Side-chain swaps in a minibinder against a Bacteroidales Abi family protein

The target is an Abi family protein from Bacteroidales.

Target sequence: MKKTYTIDQQIARLKSNGMAFDDEEKAKEILLDVGYYRLGFYSFPYEIKFPCLEHRDHKLKPGTTFKNVYDLYEFDSRLRRLLLNALDRYRGQYPHKIYYKYIATVY

Starting binder sequence: EDEFLRYLEMKMDKLVEEFRRKHKDDDEAAVLRYFLERLLPTLDRRRRRVLERFGGDFPPSLEKFFEELAKLLSKYIDKADEFEQ

Predicted starting complex, target first:
């Protein structure tokens, strides 16, 4: 069961794990937009124990910043969008109308 | 379509270059590999949805497109290991 934290509590927990912040107000905006637990997924590569998934203590490598984690989030988002846009472009080229006409009649 | 795959490769090159410019820790290759490898399950999930729409009769040109996308992603995953050297 996940605990609910205020934005200030979220910042404090990230700091206790070793995360540095250049701009806390921007970090609060990002936490509100993206979500604390989703950003935790992107902080995993900066954990001292990475890539170990068992008994995570969430302690971060020295020098880890909130910007590092957000940059990974942005990279992953852009990478996924690029793939999905490629798949949508190809689908538009494919004759789905012919397939729907034939298959829908049978099924 | 070979021209679209070449365009996609150019975009991937730019994304990876930007990542490397911003990322300075010792685990750069491991982090890059971690995120690139996660795209393969996403591609497979999308492939399965398309196959369902075709009732299990997957057109060869579309199947080849998914295969070429998987090869492209695998190429970048392999390249991530090379940067540790």
């Amino acid at each position: 069961m996940k605990k609910t934290y205020t934005i200030d509590q979220q910042i404090a927990r990230l700091k206790s794990n070793g995360m540095a912040f250049d701009d806390e107000e921007k970090a609060k905006e990002i936490l509100l937009d993206v979500g604390y637990y989703r950003l935790g997924f992107y902080s995993f590569p900066y954990e001292i124990k990475f890539p170990c998934l068992e008994h995570r203590d969430h302690k971060l490598k020295p020098g880890t910043t909130f910007k590092n984690v957000y940059d990974l989030y942005e990279f992953d988002s852009r990478l996924r969008r690029l793939l999905l846009n490629a798949l949508d472009r190809y689908r538009g080229q494919y004759p789905h109308k012919i397939y729907y006409k034939y298959i829908a009649t049978v099924y | 379509e070979d021209e679209f795959l070449r365009y996609l490769e150019m975009k991937m090159d730019k994304l990876v270059e930007e990542f490397r410019r911003k990322h300075k820790d010792d685990d750069e290759a491991a982090v890059l590999r971690y995120f690139l490898e996660r795209l393969l399950p996403t591609l497979d999930r999308r492939r399965r949805r398309v196959l369902e729409r075709f009732g299990g009769d997957f057109p060869p040109s579309l199947e080849k497109f998914f295969e070429e996308l998987a090869k492209l992603l695998s190429k970048y995953i392999d390249k991530a290991d090379e940067f540790e050297q």

All structures and binding outcomes here come from computed predictions, not from measurements.

(1) E18K reverses a charge in the binder's first helix, where E18 forms a salt bridge with target R78. Predicted binding is reduced, and the mutant cannot be placed reliably on the target. Lysine probably turns an attraction to the arginine into a repulsion. The starting design is kept.

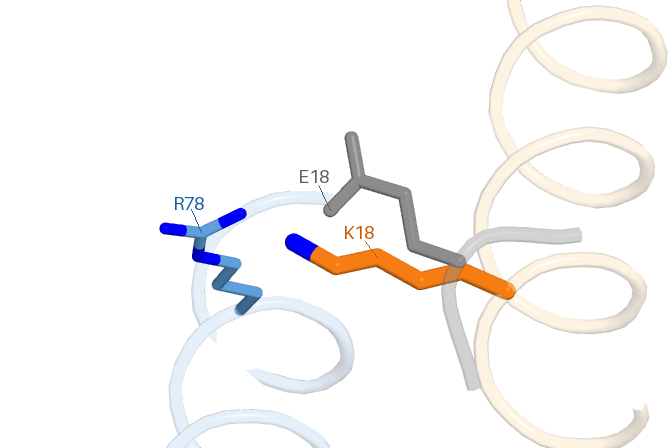
E18K beside target R78, with the old side chain in gray, the new one in orange and target residues in blue. Only one of the repeated predictions is pictured each time, with dashes for its possible hydrogen bonds; only those that persist from model to model count as bonds in the text.

(2) L15F changes a first-helix leucine that rests against target R78 and L79. The mutant is predicted to bind more weakly, with no dependable bound structure, and is dropped. A rigid ring may fit poorly in the space that leucine fills.

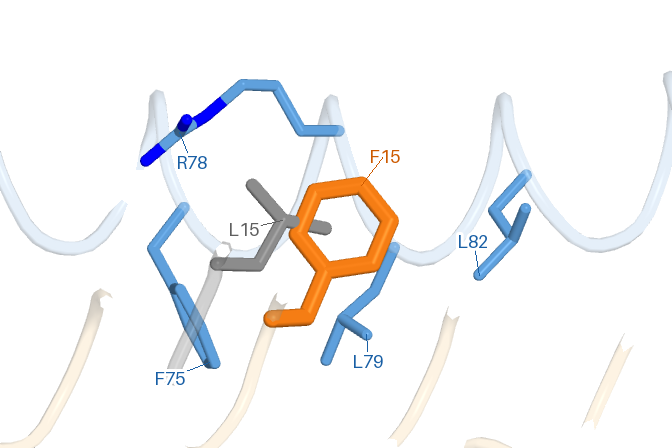
L15F with target F75, R78, L79 and L82.

(3) R46V replaces a second-helix arginine that touches target L87 and forms a salt bridge with D88, but also lies near the positive R91. Predicted binding is improved, making this the best design so far. Valine only grazes target L87, Y102, I103 and V106. Binder R49 and R53 now meet target Y102 and I98, respectively, while binder S61 loses its backbone hydrogen bond to target Y90. Relief from charge repulsion, with a small nonpolar group facing a hydrophobic patch, may outweigh the lost salt bridge.

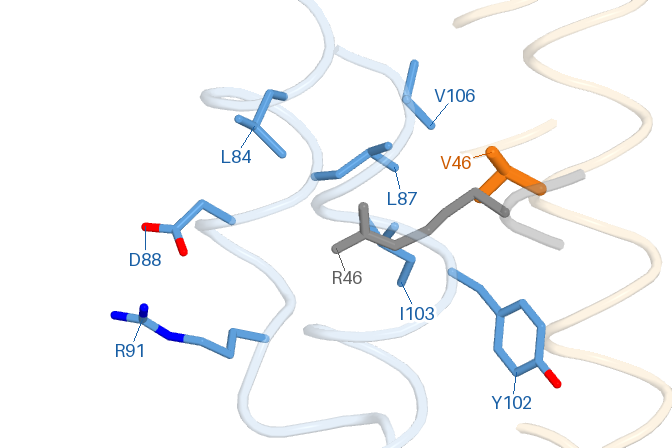
R46V among target L87, D88, R91, Y102, I103 and V106.

(4) F19Y adds a hydroxyl to a first-helix ring lying against target L72 and F75. Predicted binding is greatly reduced, and the swap is set aside. No trustworthy complex emerges to explain the loss, although a polar group may be hard to accommodate here in this version of the binder.

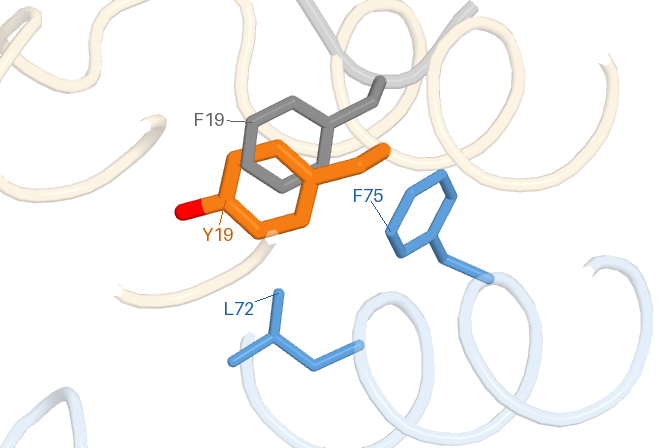
F19Y near target L72 and F75, with the mutant superimposed on the earlier design's pose.

(5) D57P alters the loop between the binder's second and third helices, where D57 makes no lasting contact with the target. The mutant is predicted to bind more weakly and is not kept. Its placement is uncertain, and the contacts offer no explanation.

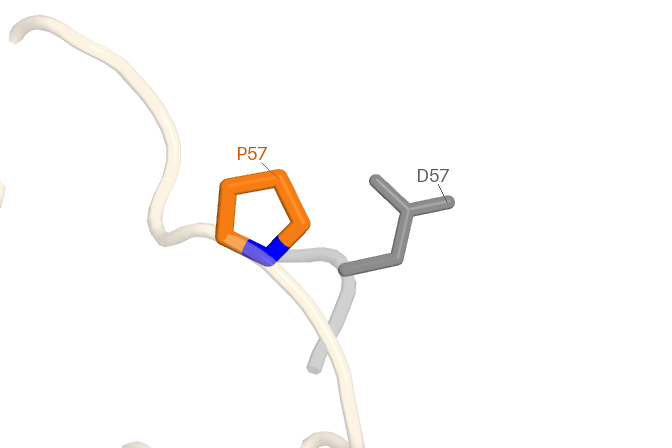
D57P, with no target residue near enough to draw.

(6) F58M changes the next loop residue, which also lacks a steady target contact. Predicted binding is essentially unchanged, so F58 stays. Methionine likewise remains off the interface, and new contacts from binder T42 to target I103 and from binder V46 to target Y99 and Y102 bring no evident benefit.

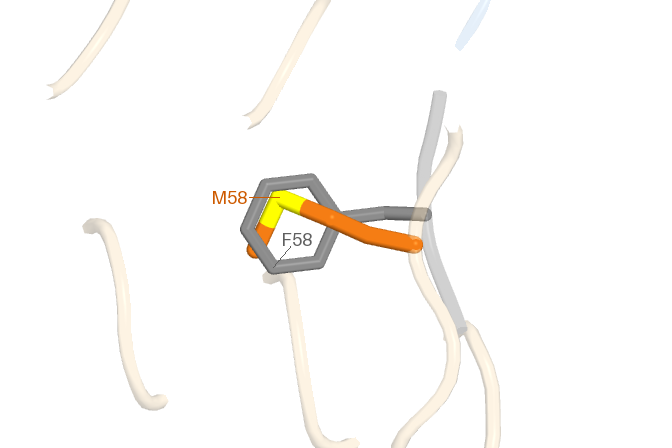
F58M, with no target residue within drawing range.

(7) R38F + L62W + F65M spans the second and third helices. Binder R38 touches target F41, L62 meets target Y90 and Y94, and F65 lies against target A86, L87 and Y90. Predicted binding is sharply reduced, no reliable pose is found, and all three swaps are discarded. Reshaping the third helix's hydrophobic face could spoil its fit around target Y90, but no single swap can be blamed.

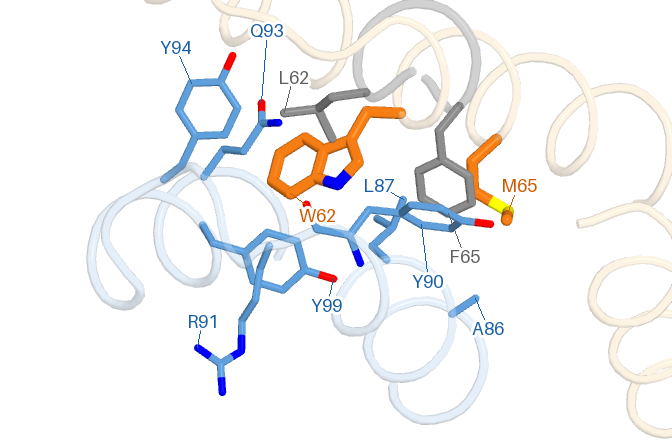
L62W and F65M with target A86, L87, Y90 and Y94.

(8) V31T puts a hydroxyl on a second-helix side chain that contacts target P45 and L72. Predicted binding stays about the same, and valine is retained. Threonine keeps both contacts, probably because its branched shape resembles valine's. Binder D27 and A30 reach target F50, while binder L39 leaves target R80.

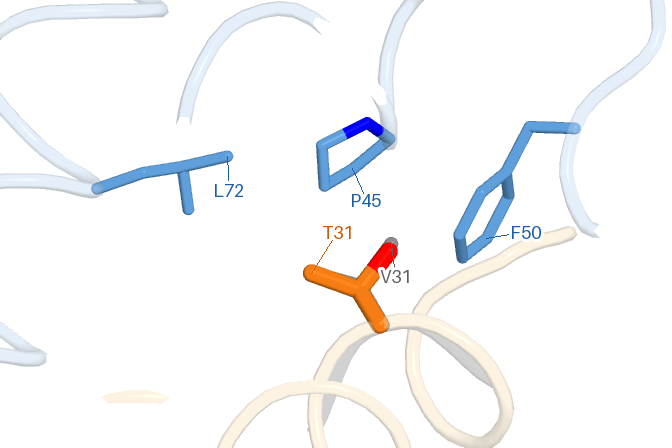
V31T with target P45, F50 and L72.

(9) Y34H + L39R + T42M remodels the second helix. Binder Y34 covers target F41, F44, P45 and F50, L39 touches target L79 and R80, and T42 meets target V106. The mutant is predicted to bind more tightly and becomes the best design so far. H34 retains only target F44. R39 forms a salt bridge with target D76 and lies along L79, R80 and L83, despite sharing R80's charge. M42 settles against target R80 and L83. The ion pair and the longer nonpolar reach plausibly help, though their contributions cannot be separated.

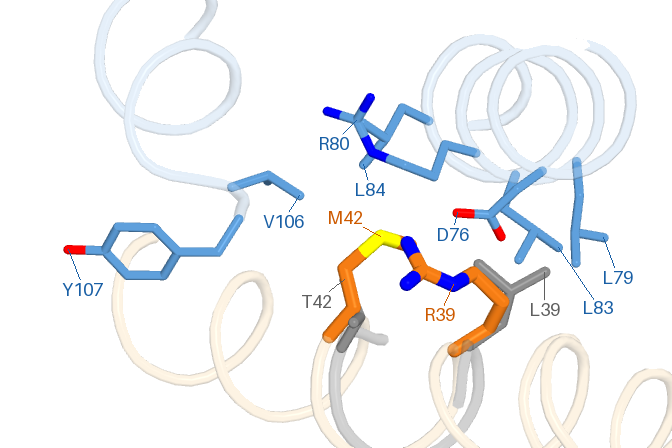
L39R and T42M with target D76, L79, R80, L83 and V106.

(10) F4I + F19Y + F58M combines a new swap with two seen earlier. Binder F4, in the first helix, touches target A86 and R89, F19 contacts target L72 and F75, and F58 is off the interface. Predicted binding is improved, and all three are carried forward. I4 adds target Y90, Y19 keeps its partners, and M58 still has none. Binder E1, L15 and V16 gain target Y90, L82 and F75, respectively. Binder M12 slips from target L79 and L82, and binder H23 loses its hydrogen bond to target Y46. The first helix may sit differently, which could explain why tyrosine is now tolerated, but no swap is isolated.

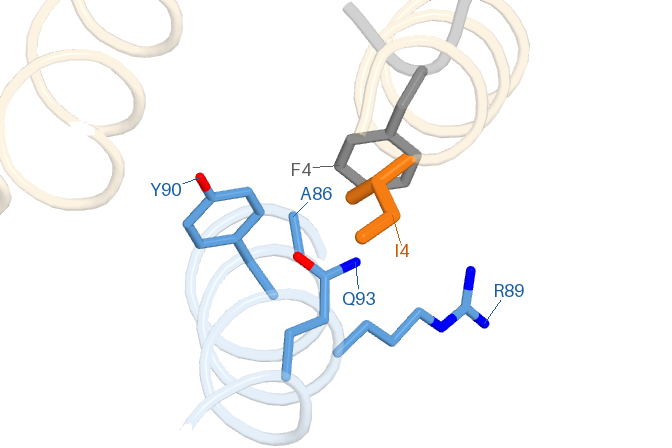
F4I with target A86, R89, Y90 and Q93.

(11) F35W enlarges a second-helix ring that sits against target Y42, P45, L72 and D76. Tighter binding is predicted, and this mutant takes over as the best design so far. Tryptophan keeps those neighbors and extends to target F41, suggesting that the site has room for more nonpolar surface. Binder Y19 also reaches target D71, while binder L15 loses target L82.

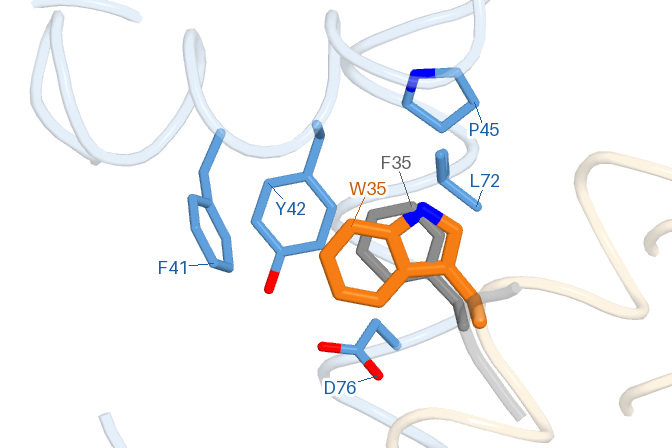
F35W among target F41, Y42, P45, L72 and D76.

(12) D57P is applied to this newer background, where the loop aspartate still has no stable target partner. Predicted binding is about unchanged, and the swap is not adopted. Proline makes no steady contact either, and binder R53 loses target I98. The contacts do not explain why the earlier penalty disappears.

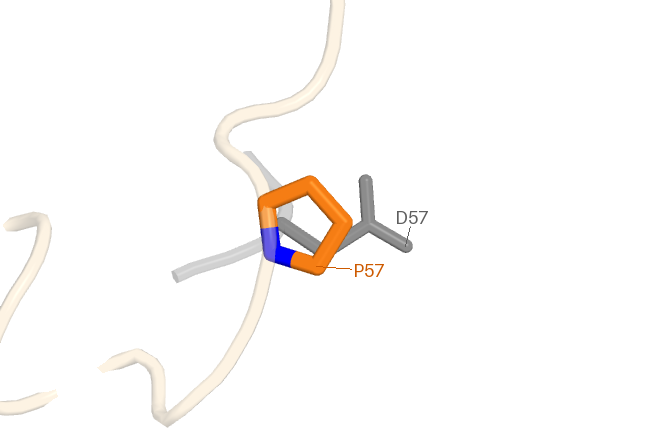
D57P in the newer background, with no target residue close enough to show.

(13) E28V replaces a second-helix glutamate that touches and hydrogen-bonds to target Y46. Predicted binding is reduced, so E28 stays. Valine makes no lasting contact, and binder V31, W35 and L36 lose target Y46, P45 and F75, respectively. Binder Y19 takes up a hydrogen bond to target Y46, apparently without compensating. Glutamate's length and carboxylate probably help secure this end of the helix.

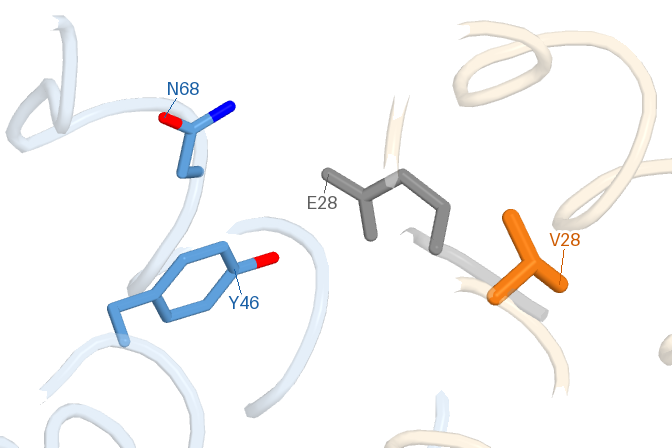
E28V with target Y46 and N68.

(14) E1M + W35I + F83A changes three distant sites. The binder's N-terminal E1 only brushes target Y90, W35 contacts target F41, Y42, P45, L72 and D76, and F83, in the third helix, has no steady partner. The mutant is predicted to bind more tightly and is the new best design so far. M1 rests on target Y90, I35 trades target F41 and P45 for F75, and A83 remains off the interface. Binder H34 picks up target F44 and P45, while binder R53 loses target I98. Better nonpolar contact is a plausible cause, but the gain belongs to the combination.

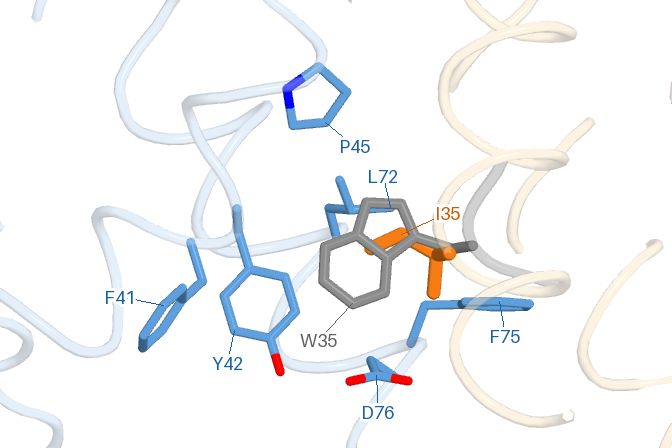
W35I with target F41, Y42, P45, L72, F75 and D76.

(15) F66I removes a third-helix ring that contacts target L87. Predicted binding is reduced by a large margin, leaving no credible pose, and F66 is kept. The shorter, branched isoleucine may fail to reach the target or to support the binder's own core.

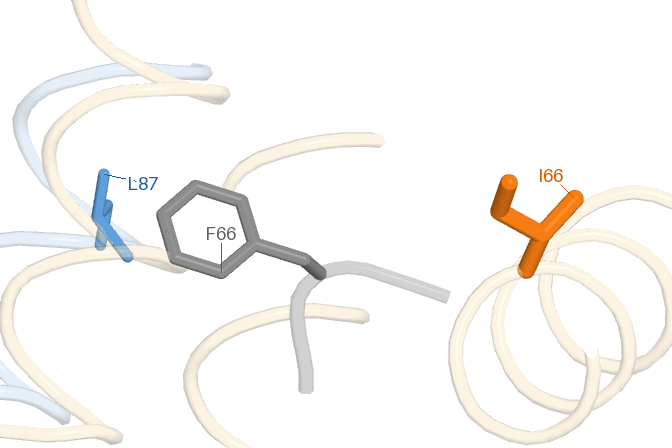
F66I near target L87, with the mutant overlaid on the earlier design's pose.

(16) L62K introduces a charge where a third-helix leucine lies against target Y90. Much weaker binding is predicted, and the mutant is dropped. The complex cannot be modelled with confidence, but burying a charge at a nonpolar contact is likely to be costly.

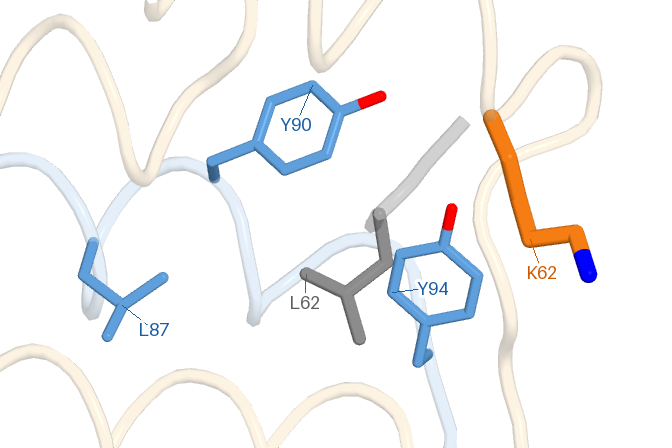
L62K near target L87, Y90 and Y94, with the mutant placed on the earlier design's pose.

(17) M12V + D57P + F66I adds a first-helix swap to two already tried. Binder M12 lightly touches target L79, L82 and L83, D57 has no steady contact, and F66 meets target L87. Predicted binding is again greatly reduced, and none of the swaps is kept. V12 contacts target L79, P57 stays clear, and I66 only skims target L87. Binder V46 and L73 gain target L87 and L83, respectively, but binder E28 loses target Y46 entirely. F66I is the likeliest cause, since it does comparable harm alone.

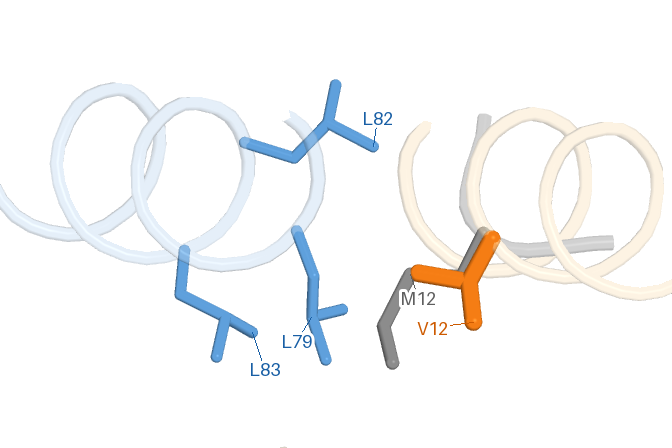
M12V with target L79, L82 and L83.

(18) I4W enlarges a first-helix side chain that touches target A86, R89 and Y90. The mutant is predicted to bind more weakly, so isoleucine remains. Tryptophan keeps only target R89, and binder L8 loses target A86. The double ring may be too bulky for a site that accepts isoleucine or phenylalanine.

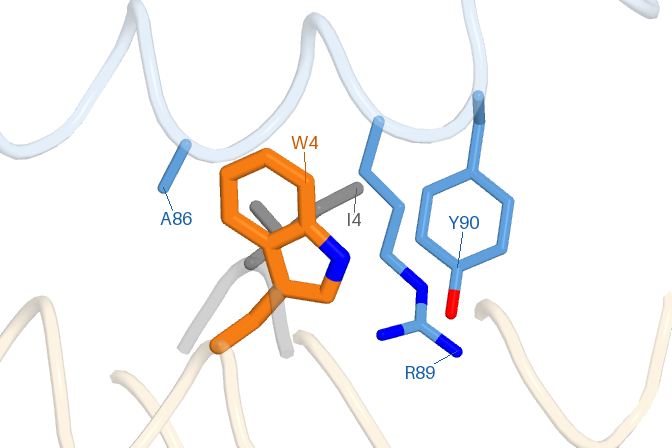
I4W with target A86, R89 and Y90.

(19) M42E places an acid where a second-helix methionine lies across target R80, L83 and L84. Predicted binding is reduced, and the swap is discarded. Glutamate forms no salt bridge with target R80 and makes only glancing contact with target V106 and Y107. Binder L8 again loses target A86. A charged tip probably suits this leucine-lined patch poorly.

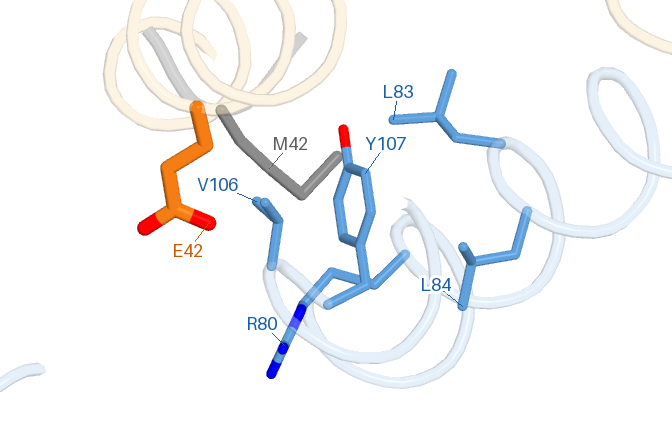
M42E with target R80, L83, L84, V106 and Y107.

The best design overall is mutant 14, which is predicted to bind far more tightly than the starting design and has a confidently modelled interface. It carries E1M + F4I + F19Y + Y34H + F35I + L39R + T42M + R46V + F58M + F83A.

Final binder sequence: MDEILRYLEMKMDKLVEEYRRKHKDDDEAAVLRHILERRLPMLDRVRRRVLERFGGDMPPSLEKFFEELAKLLSKYIDKADEAEQ

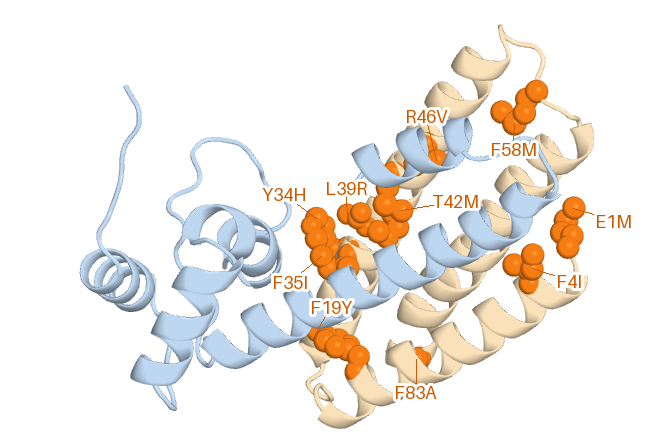
The final complex, with the target in pale blue, the binder in pale orange and side chains that differ from the start as orange spheres.

The predictions favor a largely nonpolar binder face along the target helix running from L72 to Y90. Around target A86, L87 and Y90, they favor F66, the clearest single requirement, together with L62 and a moderately sized hydrophobic residue at binder position 4. Binder F65 shares this patch but is never varied alone. Leucine suits binder position 15, beside target R78 and L79, and uncharged side chains suit positions 42 and 46. Binder position 35, near target Y42 and L72, accepts aromatic or branched hydrophobic residues, while tyrosine at 19 depends on its background.

The favored polar contacts are binder E18 with target R78 and binder E28 with target Y46. Binder R39 with target D76 also appears useful, though it arrives only in combination. The predictions argue against lysine at binder positions 18 and 62, phenylalanine at 15, tryptophan at 4, valine at 28, glutamate at 42, arginine at 46 and isoleucine at 66.